# Nanobody substitutions against a cupin-domain protein

The target is the Cupin 2 conserved barrel domain-containing protein from Dietzia timorensis.

Target sequence: MEQNASSDNEGAAEWALIDSLGSAHPGGSTSKGVPEVKLLDVREGVRIIRIAFRAGDVMASHKAPGPIVILGQTGEVDVRIGNEGDPEAGDVTLRPGSALHIDSGKVHSLFANGPATVTLLLLTGT

Starting nanobody, numbered sequentially along the chain: DVQLVESGGGLVQPGGSLRLSCAASGDTLWILRMGWYRQAPGKQRELVATITNDGRIKYADSVKGRFTISRDNAKNTVYLQMNSLRPEDTAVYYCNAERLDRGYRLKDYWGQGTLVTVSS

Predicted complex (target, then binder):
Amino acid sequence: MEQNASSDNEGAAEWALIDSLGSAHPGGSTSKGVPEVKLLDVREGVRIIRIAFRAGDVMASHKAPGPIVILGQTGEVDVRIGNEGDPEAGDVTLRPGSALHIDSGKVHSLFANGPATVTLLLLTGT
Amino acid sequence: DVQLVESGGGLVQPGGSLRLSCAASGDTLWILRMGWYRQAPGKQRELVATITNDGRIKYADSVKGRFTISRDNAKNTVYLQMNSLRPEDTAVYYCNAERLDRGYRLKDYWGQGTLVTVSS
Repeated sequence: MEQNASSDNEGAAEWALIDSLGSAHPGGSTSKGVPEVKLLDVREGVRIIRIAFRAGDVMASHKAPGPIVILGQTGEVDVRIGNEGDPEAGDVTLRPGSALHIDSGKVHSLFANGPATVTLLLLTGT
Repeated sequence: DVQLVESGGGLVQPGGSLRLSCAASGDTLWILRMGWYRQAPGKQRELVATITNDGRIKYADSVKGRFTISRDNAKNTVYLQMNSLRPEDTAVYYCNAERLDRGYRLKDYWGQGTLVTVSS
């Protein structure tokens, strides 16, 4: 009989190594203009996701229901944060070694002028 | 929206085998994880197995070594090979898909379920 021993998620492996964070978009596809998205790992409260862009790929303006962290892995991704009229609107270029934290509900878009890969930490709450 | 259709359930003797299938259709962009859950009468729905679009697999302890999950990304289809079936495996088996929309919202989709009965 399966049981949870506590309210934490200790029923799965206690740790995992996550490789291939920089793996490129495989090329080709019927998904024209959108990046490849892969779920690399699942933990309670977080999903670890690779987003791989071809040149010209876009994640159009959108907002997340929870906070996110985006880590640059290869190449460059241009991030527009906020809309016109937002006093905290901004533009950043996300590069390897940089991280971008975006609060819940904040509108943003991503664009890659050349091949690029980022890691998305999707915080799913508790 | 995503639609999930299960198949492969039925009546089987203890020690027997069944293979479940679940095909996803509709808006299938970025289906990150698919899996199987089950619910026996009077019990809560429980995880059986999941597989990500990167191929990472998780099993419930009660099915490890007997069940094998696999996924065909080109067909958006997940399979559950159930071997060495026991009466306690009797349940309605539900397919689940976790999709990431372009707003980074995780949405869960569920099939209508397929009944597996393991007769004693």

All structures and binding effects here are computed predictions, not measurements.

## Design 1

Problem: In the binder's CDR3, L100 grazes target V37, I49 and L122, while R102 grazes target V34 and H62. How does L100→M/R102→L compare with the start?

Solution: The predicted effect is positive, and this becomes the running best. M100 packs against target V37, L102 rests on target M59, A60 and H62, and binder Y104 gains a hydrogen bond to target H108. Closer nonpolar packing probably helps, though neither substitution is tested alone.

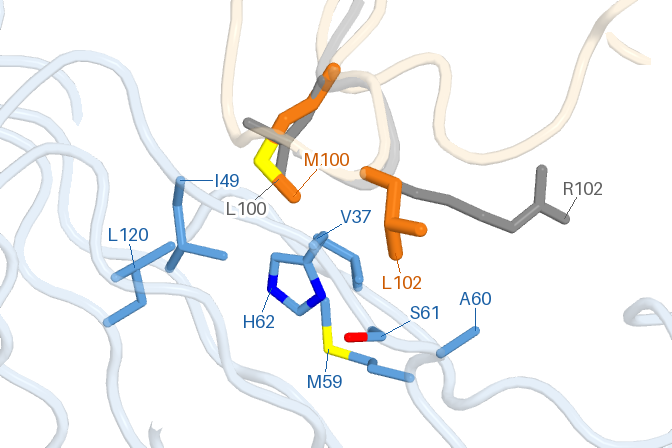
L100→M/R102→L near target V37, M59 and H62, with old side chains gray, new ones orange and target residues blue. Only one of the repeated predictions is pictured each time, with dashes for its possible hydrogen bonds; the discussion ignores those that don't recur across predictions.

## Design 2

Problem: Binder D54 (CDR2) touches target K38 and L40 and forms a salt bridge with target R50; K107 (CDR3) has no lasting contact. What does D54→A/K107→Y do?

Solution: It is predicted to boost binding and becomes the running best. A54 touches target L40, Y107 makes no stable contact, and binder R56 now meets target D41. The salt bridge appears dispensable, perhaps because removing the aspartate lets CDR2 settle differently.

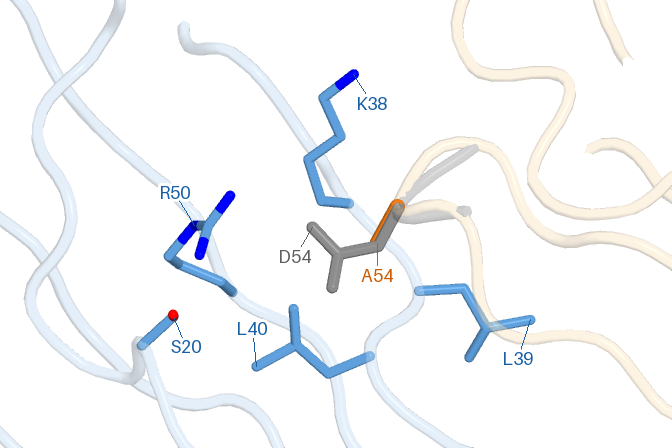
D54→A beside target K38, L40 and R50.

## Design 3

Problem: Binder L29 (CDR1) skims target S31 and V34. In CDR3, E98 pairs with target R47, L102 covers target M59, A60 and H62, and Y104 sits among target M59, H62, A64, I68 and L120, hydrogen-bonding to H62 and H108. What follows from L29→T/E98→L/L102→F/Y104→V?

Solution: The predicted effect is strongly negative. T29 remains peripheral, L98 loses the salt bridge, F102 meets target V34 and H62, and V104 retains only target L120. Losing the charge pair and the tyrosine's contacts together may explain the drop.

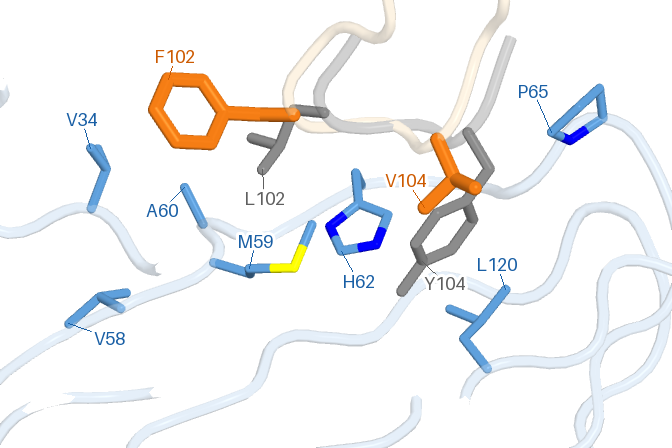
L102→F/Y104→V with target V34, M59, H62 and L120.

## Design 4

Problem: Binder L102 lies on target M59, A60 and H62, and R105 (CDR3) on target P65. How does L102→S/R105→Y fare?

Solution: Predicted binding is essentially unchanged, so design 2 stays. S102 only brushes the target, Y105 keeps the proline contact, and binder Y104 reaches target L122. Leucine's packing at 102 seems optional, unless the other changes compensate.

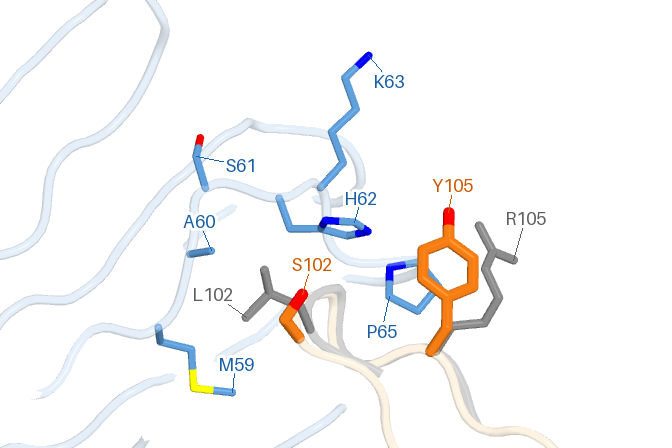
L102→S/R105→Y near target M59, H62 and P65.

## Design 5

Problem: Binder L32 (CDR1) touches target V37 and L39, and R56 (CDR2) bonds to target D41 and the L40 backbone. L102 covers target M59, A60 and H62, while G103 skims target H62 through P65. What about L32→Q/R56→K/L102→G/G103→I?

Solution: This is predicted to diminish binding. Q32 hydrogen-bonds to target R47, K56 keeps the salt bridge but loses the backbone bond, and I103 meets target H62 as G102 largely lets go. The binder shifts, separating its W30 from target P35 and its L106 from target L122, which probably outweighs the gains.

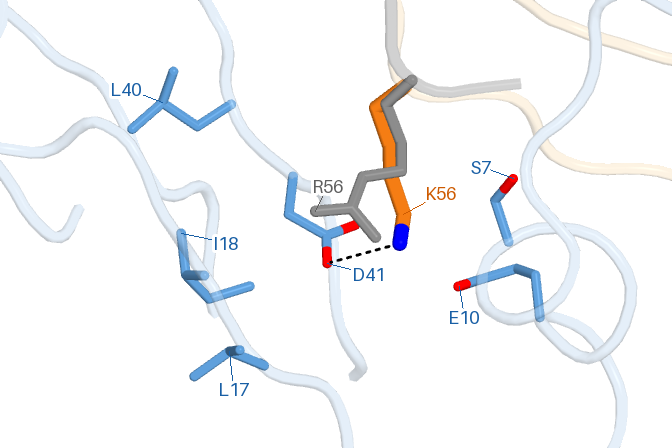
R56→K near target L40 and D41.

## Design 6

Problem: Binder L32 contacts target V37 and L39, A54 contacts target L40, and L102 and Y104 share the target patch around M59 and H62. What is expected of L32→V/A54→S/L102→Y/Y104→K?

Solution: Predicted binding falls sharply, and no reliable complex emerges. Placing a charged lysine near target I68 and L120 could be costly, but the cause cannot be isolated.

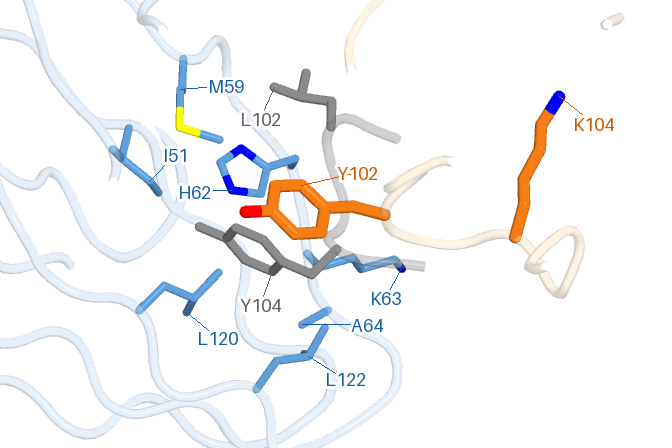
L102→Y/Y104→K laid onto the earlier pose, near target M59, H62 and L120.

## Design 7

Problem: Binder N53 (CDR2) hydrogen-bonds along the target's V37–L39 strand, and Y59 has no steady contact. L102 and Y104 both touch target M59 and H62. How does N53→K/Y59→V/L102→G/Y104→D compare?

Solution: The predicted effect is heavily negative, leaving the binder's placement uncertain. Lysine probably cannot reproduce asparagine's backbone bonds, and aspartate may suit the largely nonpolar pocket around 104 poorly.

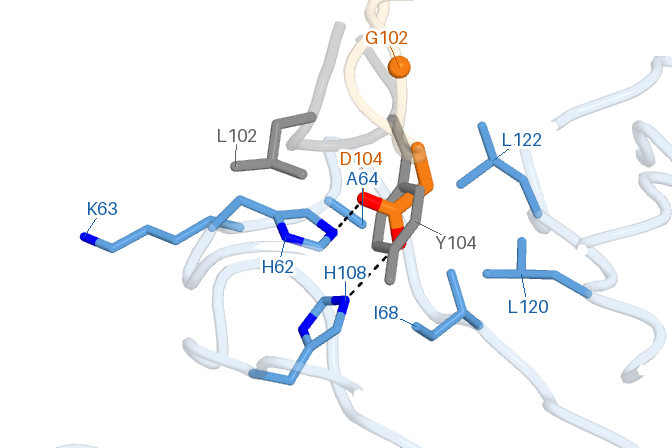
L102→G/Y104→D with target H62, I68, H108 and L120.

## Design 8

Problem: Binder L29 grazes target S31 and V34, N53 grips the target's V37–L39 backbone, Y104 occupies its pocket, and L106 (CDR3) leans on target R47 and L122. What does L29→I/N53→R/Y104→D/L106→R do?

Solution: It is predicted to diminish binding greatly, with no trustworthy pose. The new arginines would lie near target K38 and R47, so repulsion may compound the loss of the original contacts.

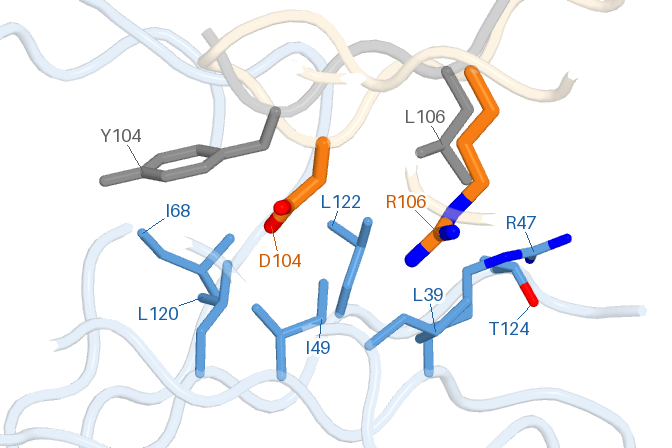
Y104→D/L106→R laid onto the earlier pose, near target R47, I68 and L122.

## Design 9

Problem: Binder L102 covers target M59, A60 and H62; Y104 reaches on to target I68 and L120 and hydrogen-bonds to H62 and H108. What happens with L102→E/Y104→G?

Solution: The predicted effect is roughly neutral, and design 2 remains the running best. Both new residues scarcely touch the target, and binder M100 leaves target V37. The contacts do not explain this tolerance, which warns against blaming earlier drops on tyrosine loss alone.

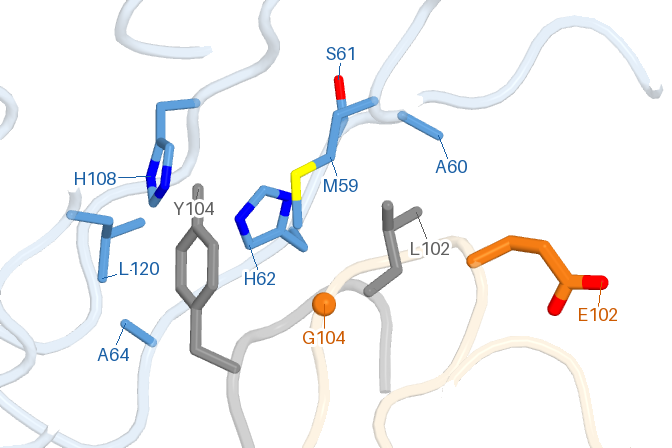
L102→E/Y104→G near target M59, H62 and H108.

## Design 10

Problem: Binder I31 (CDR1) has no lasting contact, A54 touches target L40, M100 touches target V37, and L102 covers target M59, A60 and H62. How does I31→L/A54→D/M100→L/L102→R fare?

Solution: The predicted effect is negative. D54 regains target R50 and the R102 backbone bonds to target H62, but packing at 100 and 102 fades. Binder R56 loses its salt bridge to target D41, and Y104 its bond to target H108. Since all but I31→L restore starting residues, this supports the earlier substitutions as a group.

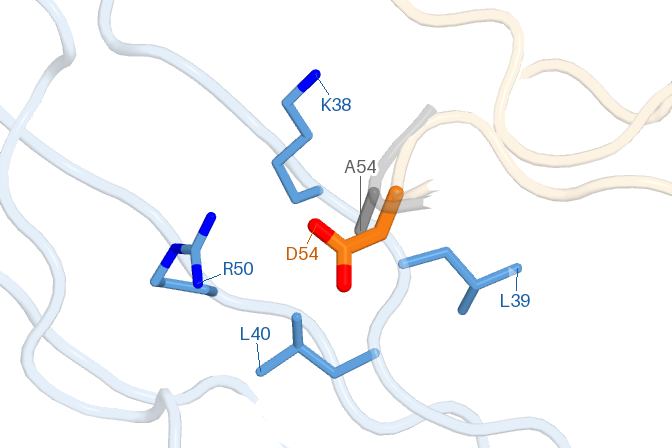
A54→D beside target K38, L40 and R50.

## Design 11

Problem: Binder E98 pairs with target R47, G103 skims target H62 through P65, Y104 fills the adjacent pocket, and R105 touches target P65. What comes of E98→Y/G103→F/Y104→L/R105→I?

Solution: A steep loss of binding is predicted, without a dependable pose. As in design 3, the acid facing target R47 is gone; a ring replacing glycine might also distort CDR3.

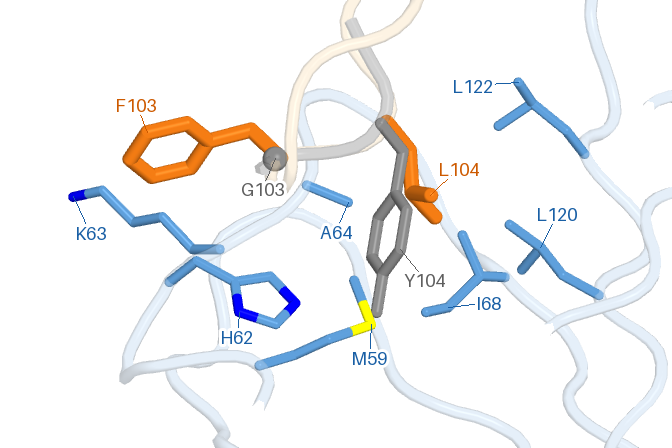
G103→F/Y104→L laid onto the earlier pose, near target H62, K63 and A64.

## Design 12

Problem: Binder L29 brushes target S31 and V34, while N53 packs against target K38 and bonds along its strand. What is the effect of L29→G/N53→R?

Solution: The predicted effect is severely negative, and the binder finds no convincing position. With L29 so peripheral, the likelier cause is exchanging asparagine's hydrogen bonds for a long, positive side chain beside target K38, although glycine could also loosen CDR1.

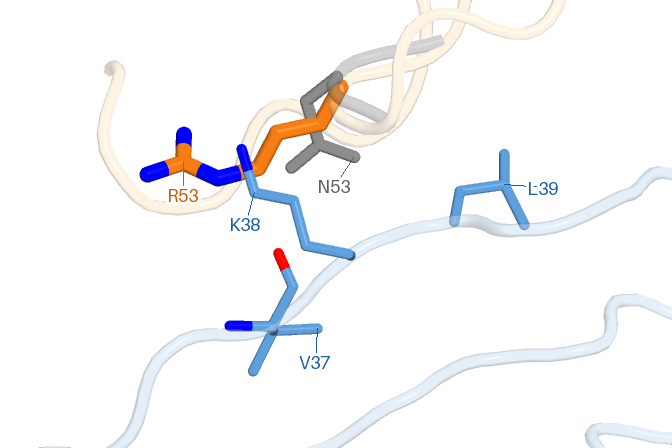
N53→R laid onto the earlier pose, beside target V37, K38 and L39.

## Design 13

Problem: Binder R33 (CDR1) touches target V42 and sits near the similarly charged target R47. I31, I57 (CDR2) and D108 (CDR3) make no steady contacts. How does I31→L/R33→L/I57→A/D108→N compare?

Solution: This is predicted to boost binding and becomes the running best. L33 packs against target L39, A57 grazes target E10, and L31 and N108 stay clear. Binder K58 gains a salt bridge with target D41, despite nearing target R43, while binder W30 loses its packing against target P35. Trading repulsion for hydrophobic contact at 33 plausibly contributes.

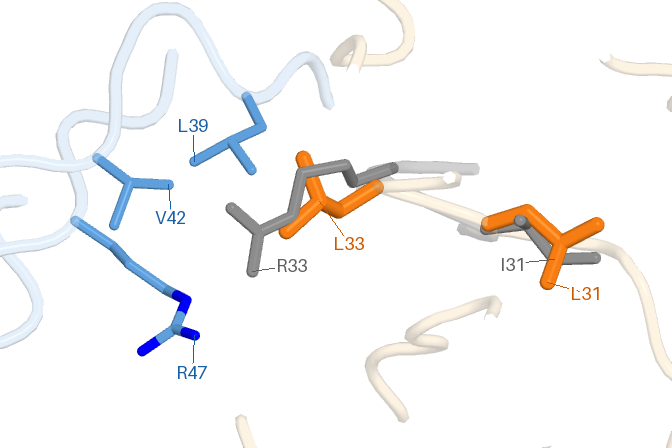
I31→L/R33→L with target L39, V42 and R47.

## Design 14

Problem: Binder L102 now only brushes target M59 and H62, and G103 skims target H62 through P65. What does L102→I/G103→S do?

Solution: Predicted binding holds about level, so design 13 stays. I102 packs against target M59, A60 and H62, and S103 hydrogen-bonds to the target's K63 backbone. These added contacts bring no clear gain, suggesting that this part of CDR3 matters less.

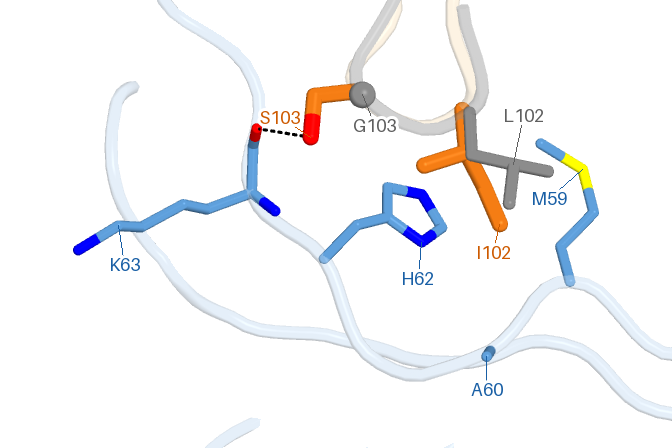
L102→I/G103→S near target M59, H62 and K63.

## Design 15

Problem: Binder W30 (CDR1) hydrogen-bonds to the target's P35 backbone and rests on target V37; G103 lightly touches target H62 through P65. What follows from W30→V/G103→Y?

Solution: The predicted effect is strongly negative. V30 merely grazes target L39, while Y103 covers target M59, A60 and H62. The binder moves, pulling its L33 and T52 off target L39. Either the missing indole or the added bulk could drive that shift.

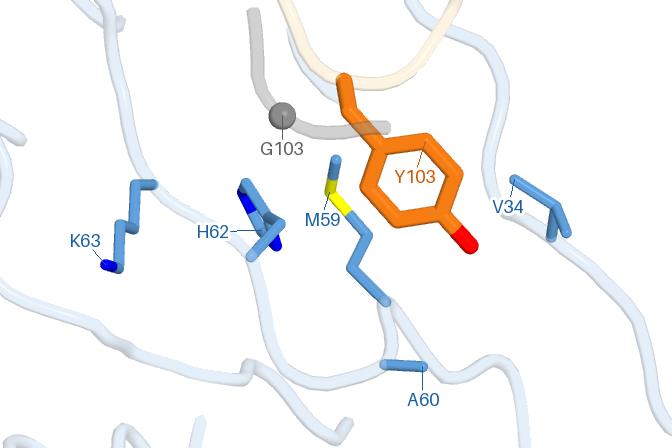
G103→Y near target M59, A60 and H62.

## Design 16

Problem: Binder T52 (CDR2) packs against target L39 and hydrogen-bonds to its backbone; A57 grazes target E10. How does T52→Q/A57→I fare?

Solution: It is predicted to diminish binding. Q52 keeps the packing without the hydrogen bond, I57 remains marginal, and binder K58 loses its bonds to target D41 and V42. Glutamine is probably too long to replace threonine's hydroxyl, though restoring isoleucine may also matter.

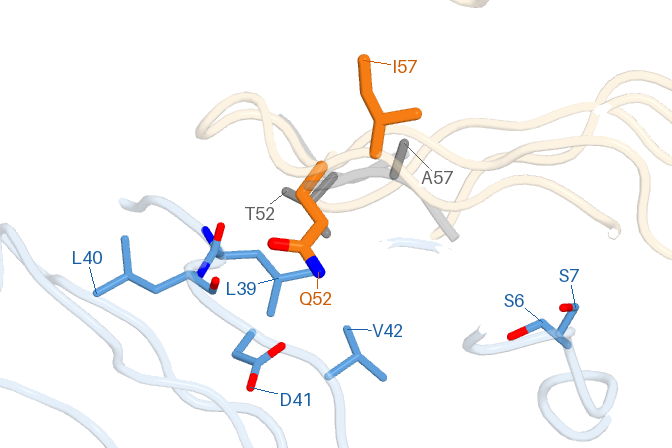
T52→Q/A57→I near target L39, D41 and V42.

## Design 17

Problem: Binder L29 grazes target V34, G103 skims target H62 through P65, Y104 bonds to target H62 and H108, and L106 touches target R47 and L122. What about L29→F/G103→S/Y104→R/L106→G?

Solution: The predicted effect is negative. In a shifted pose, F29 meets target V34 and V37, but S103 and R104 hardly reach the target and G106 loses contact. Giving up the packing at 104 and 106 together likely outweighs the CDR1 gain.

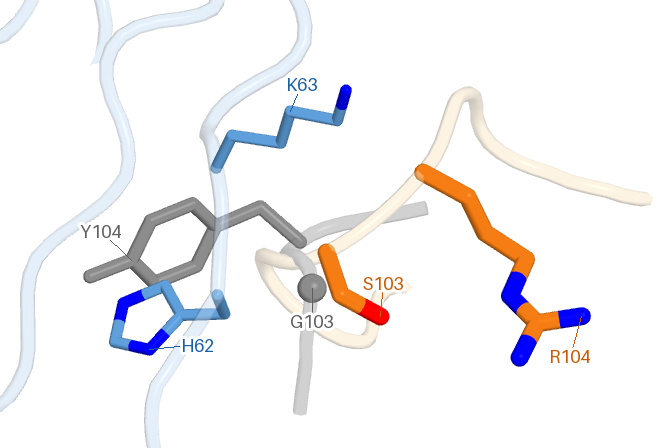
G103→S/Y104→R near target H62 and K63, with the old binder laid onto the new pose.

## Design 18

Problem: Binder L32 rests on target L39, and the N53 side chain hydrogen-bonds to the backbone of target V37 and L39. What does L32→I/N53→T do?

Solution: The pair is predicted to diminish binding. I32 still touches target L39, while T53 keeps the L39 bond but loses those to target V37 and K38. New bonds from binder A54 to target L39 and binder R56 to target D8 apparently cannot compensate.

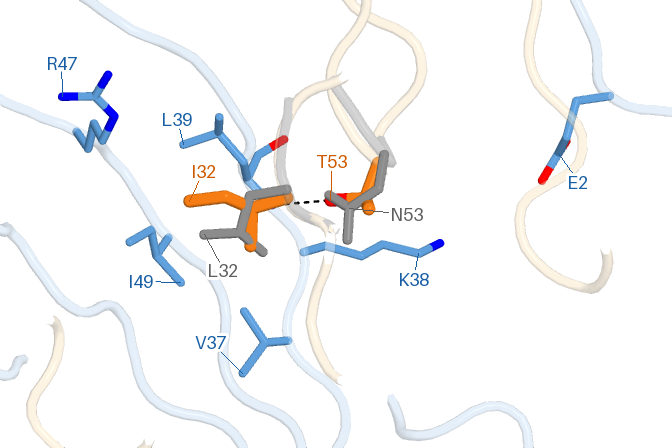
L32→I/N53→T beside target V37, K38 and L39.

## What the predictions favor

Design 13 is the overall best, with a confidently modelled interface and predicted binding far better than the start. It carries I31→L/R33→L/D54→A/I57→A/L100→M/R102→L/K107→Y/D108→N.

Final sequence: DVQLVESGGGLVQPGGSLRLSCAASGDTLWLLLMGWYRQAPGKQRELVATITNAGRAKYADSVKGRFTISRDNAKNTVYLQMNSLRPEDTAVYYCNAERMDLGYRLYNYWGQGTLVTVSS

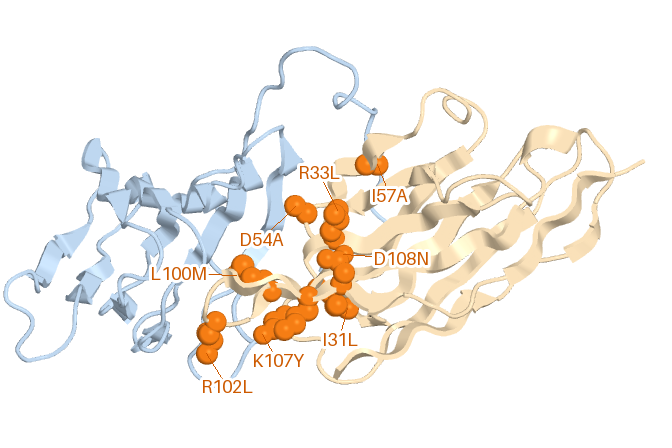
The final complex, with the target pale blue, the binder pale orange and side chains that differ from the start as orange spheres.

The predictions favor short polar side chains, binder T52 and N53, bonding to the backbone of the target's V37–L39 strand. Around them, hydrophobic binder W30, L32, L33 and M100 cover target V37 and L39, and a small A54 fits beside target K38 and L40. Complementary charges complete the interface: binder E98 faces target R47, while binder R56 and K58 face target D41.

Binder Y104 and L106 suit the nonpolar surface around target I68, L120 and L122, although glycine is tolerated at 104 in one combination. Binder position 102 accepts varied side chains.

The predictions discourage positive binder residues near target K38 or R47, bulk at binder 103, and replacing binder W30, T52, N53 or E98. Because substitutions always come in groups, each single-position preference remains an inference.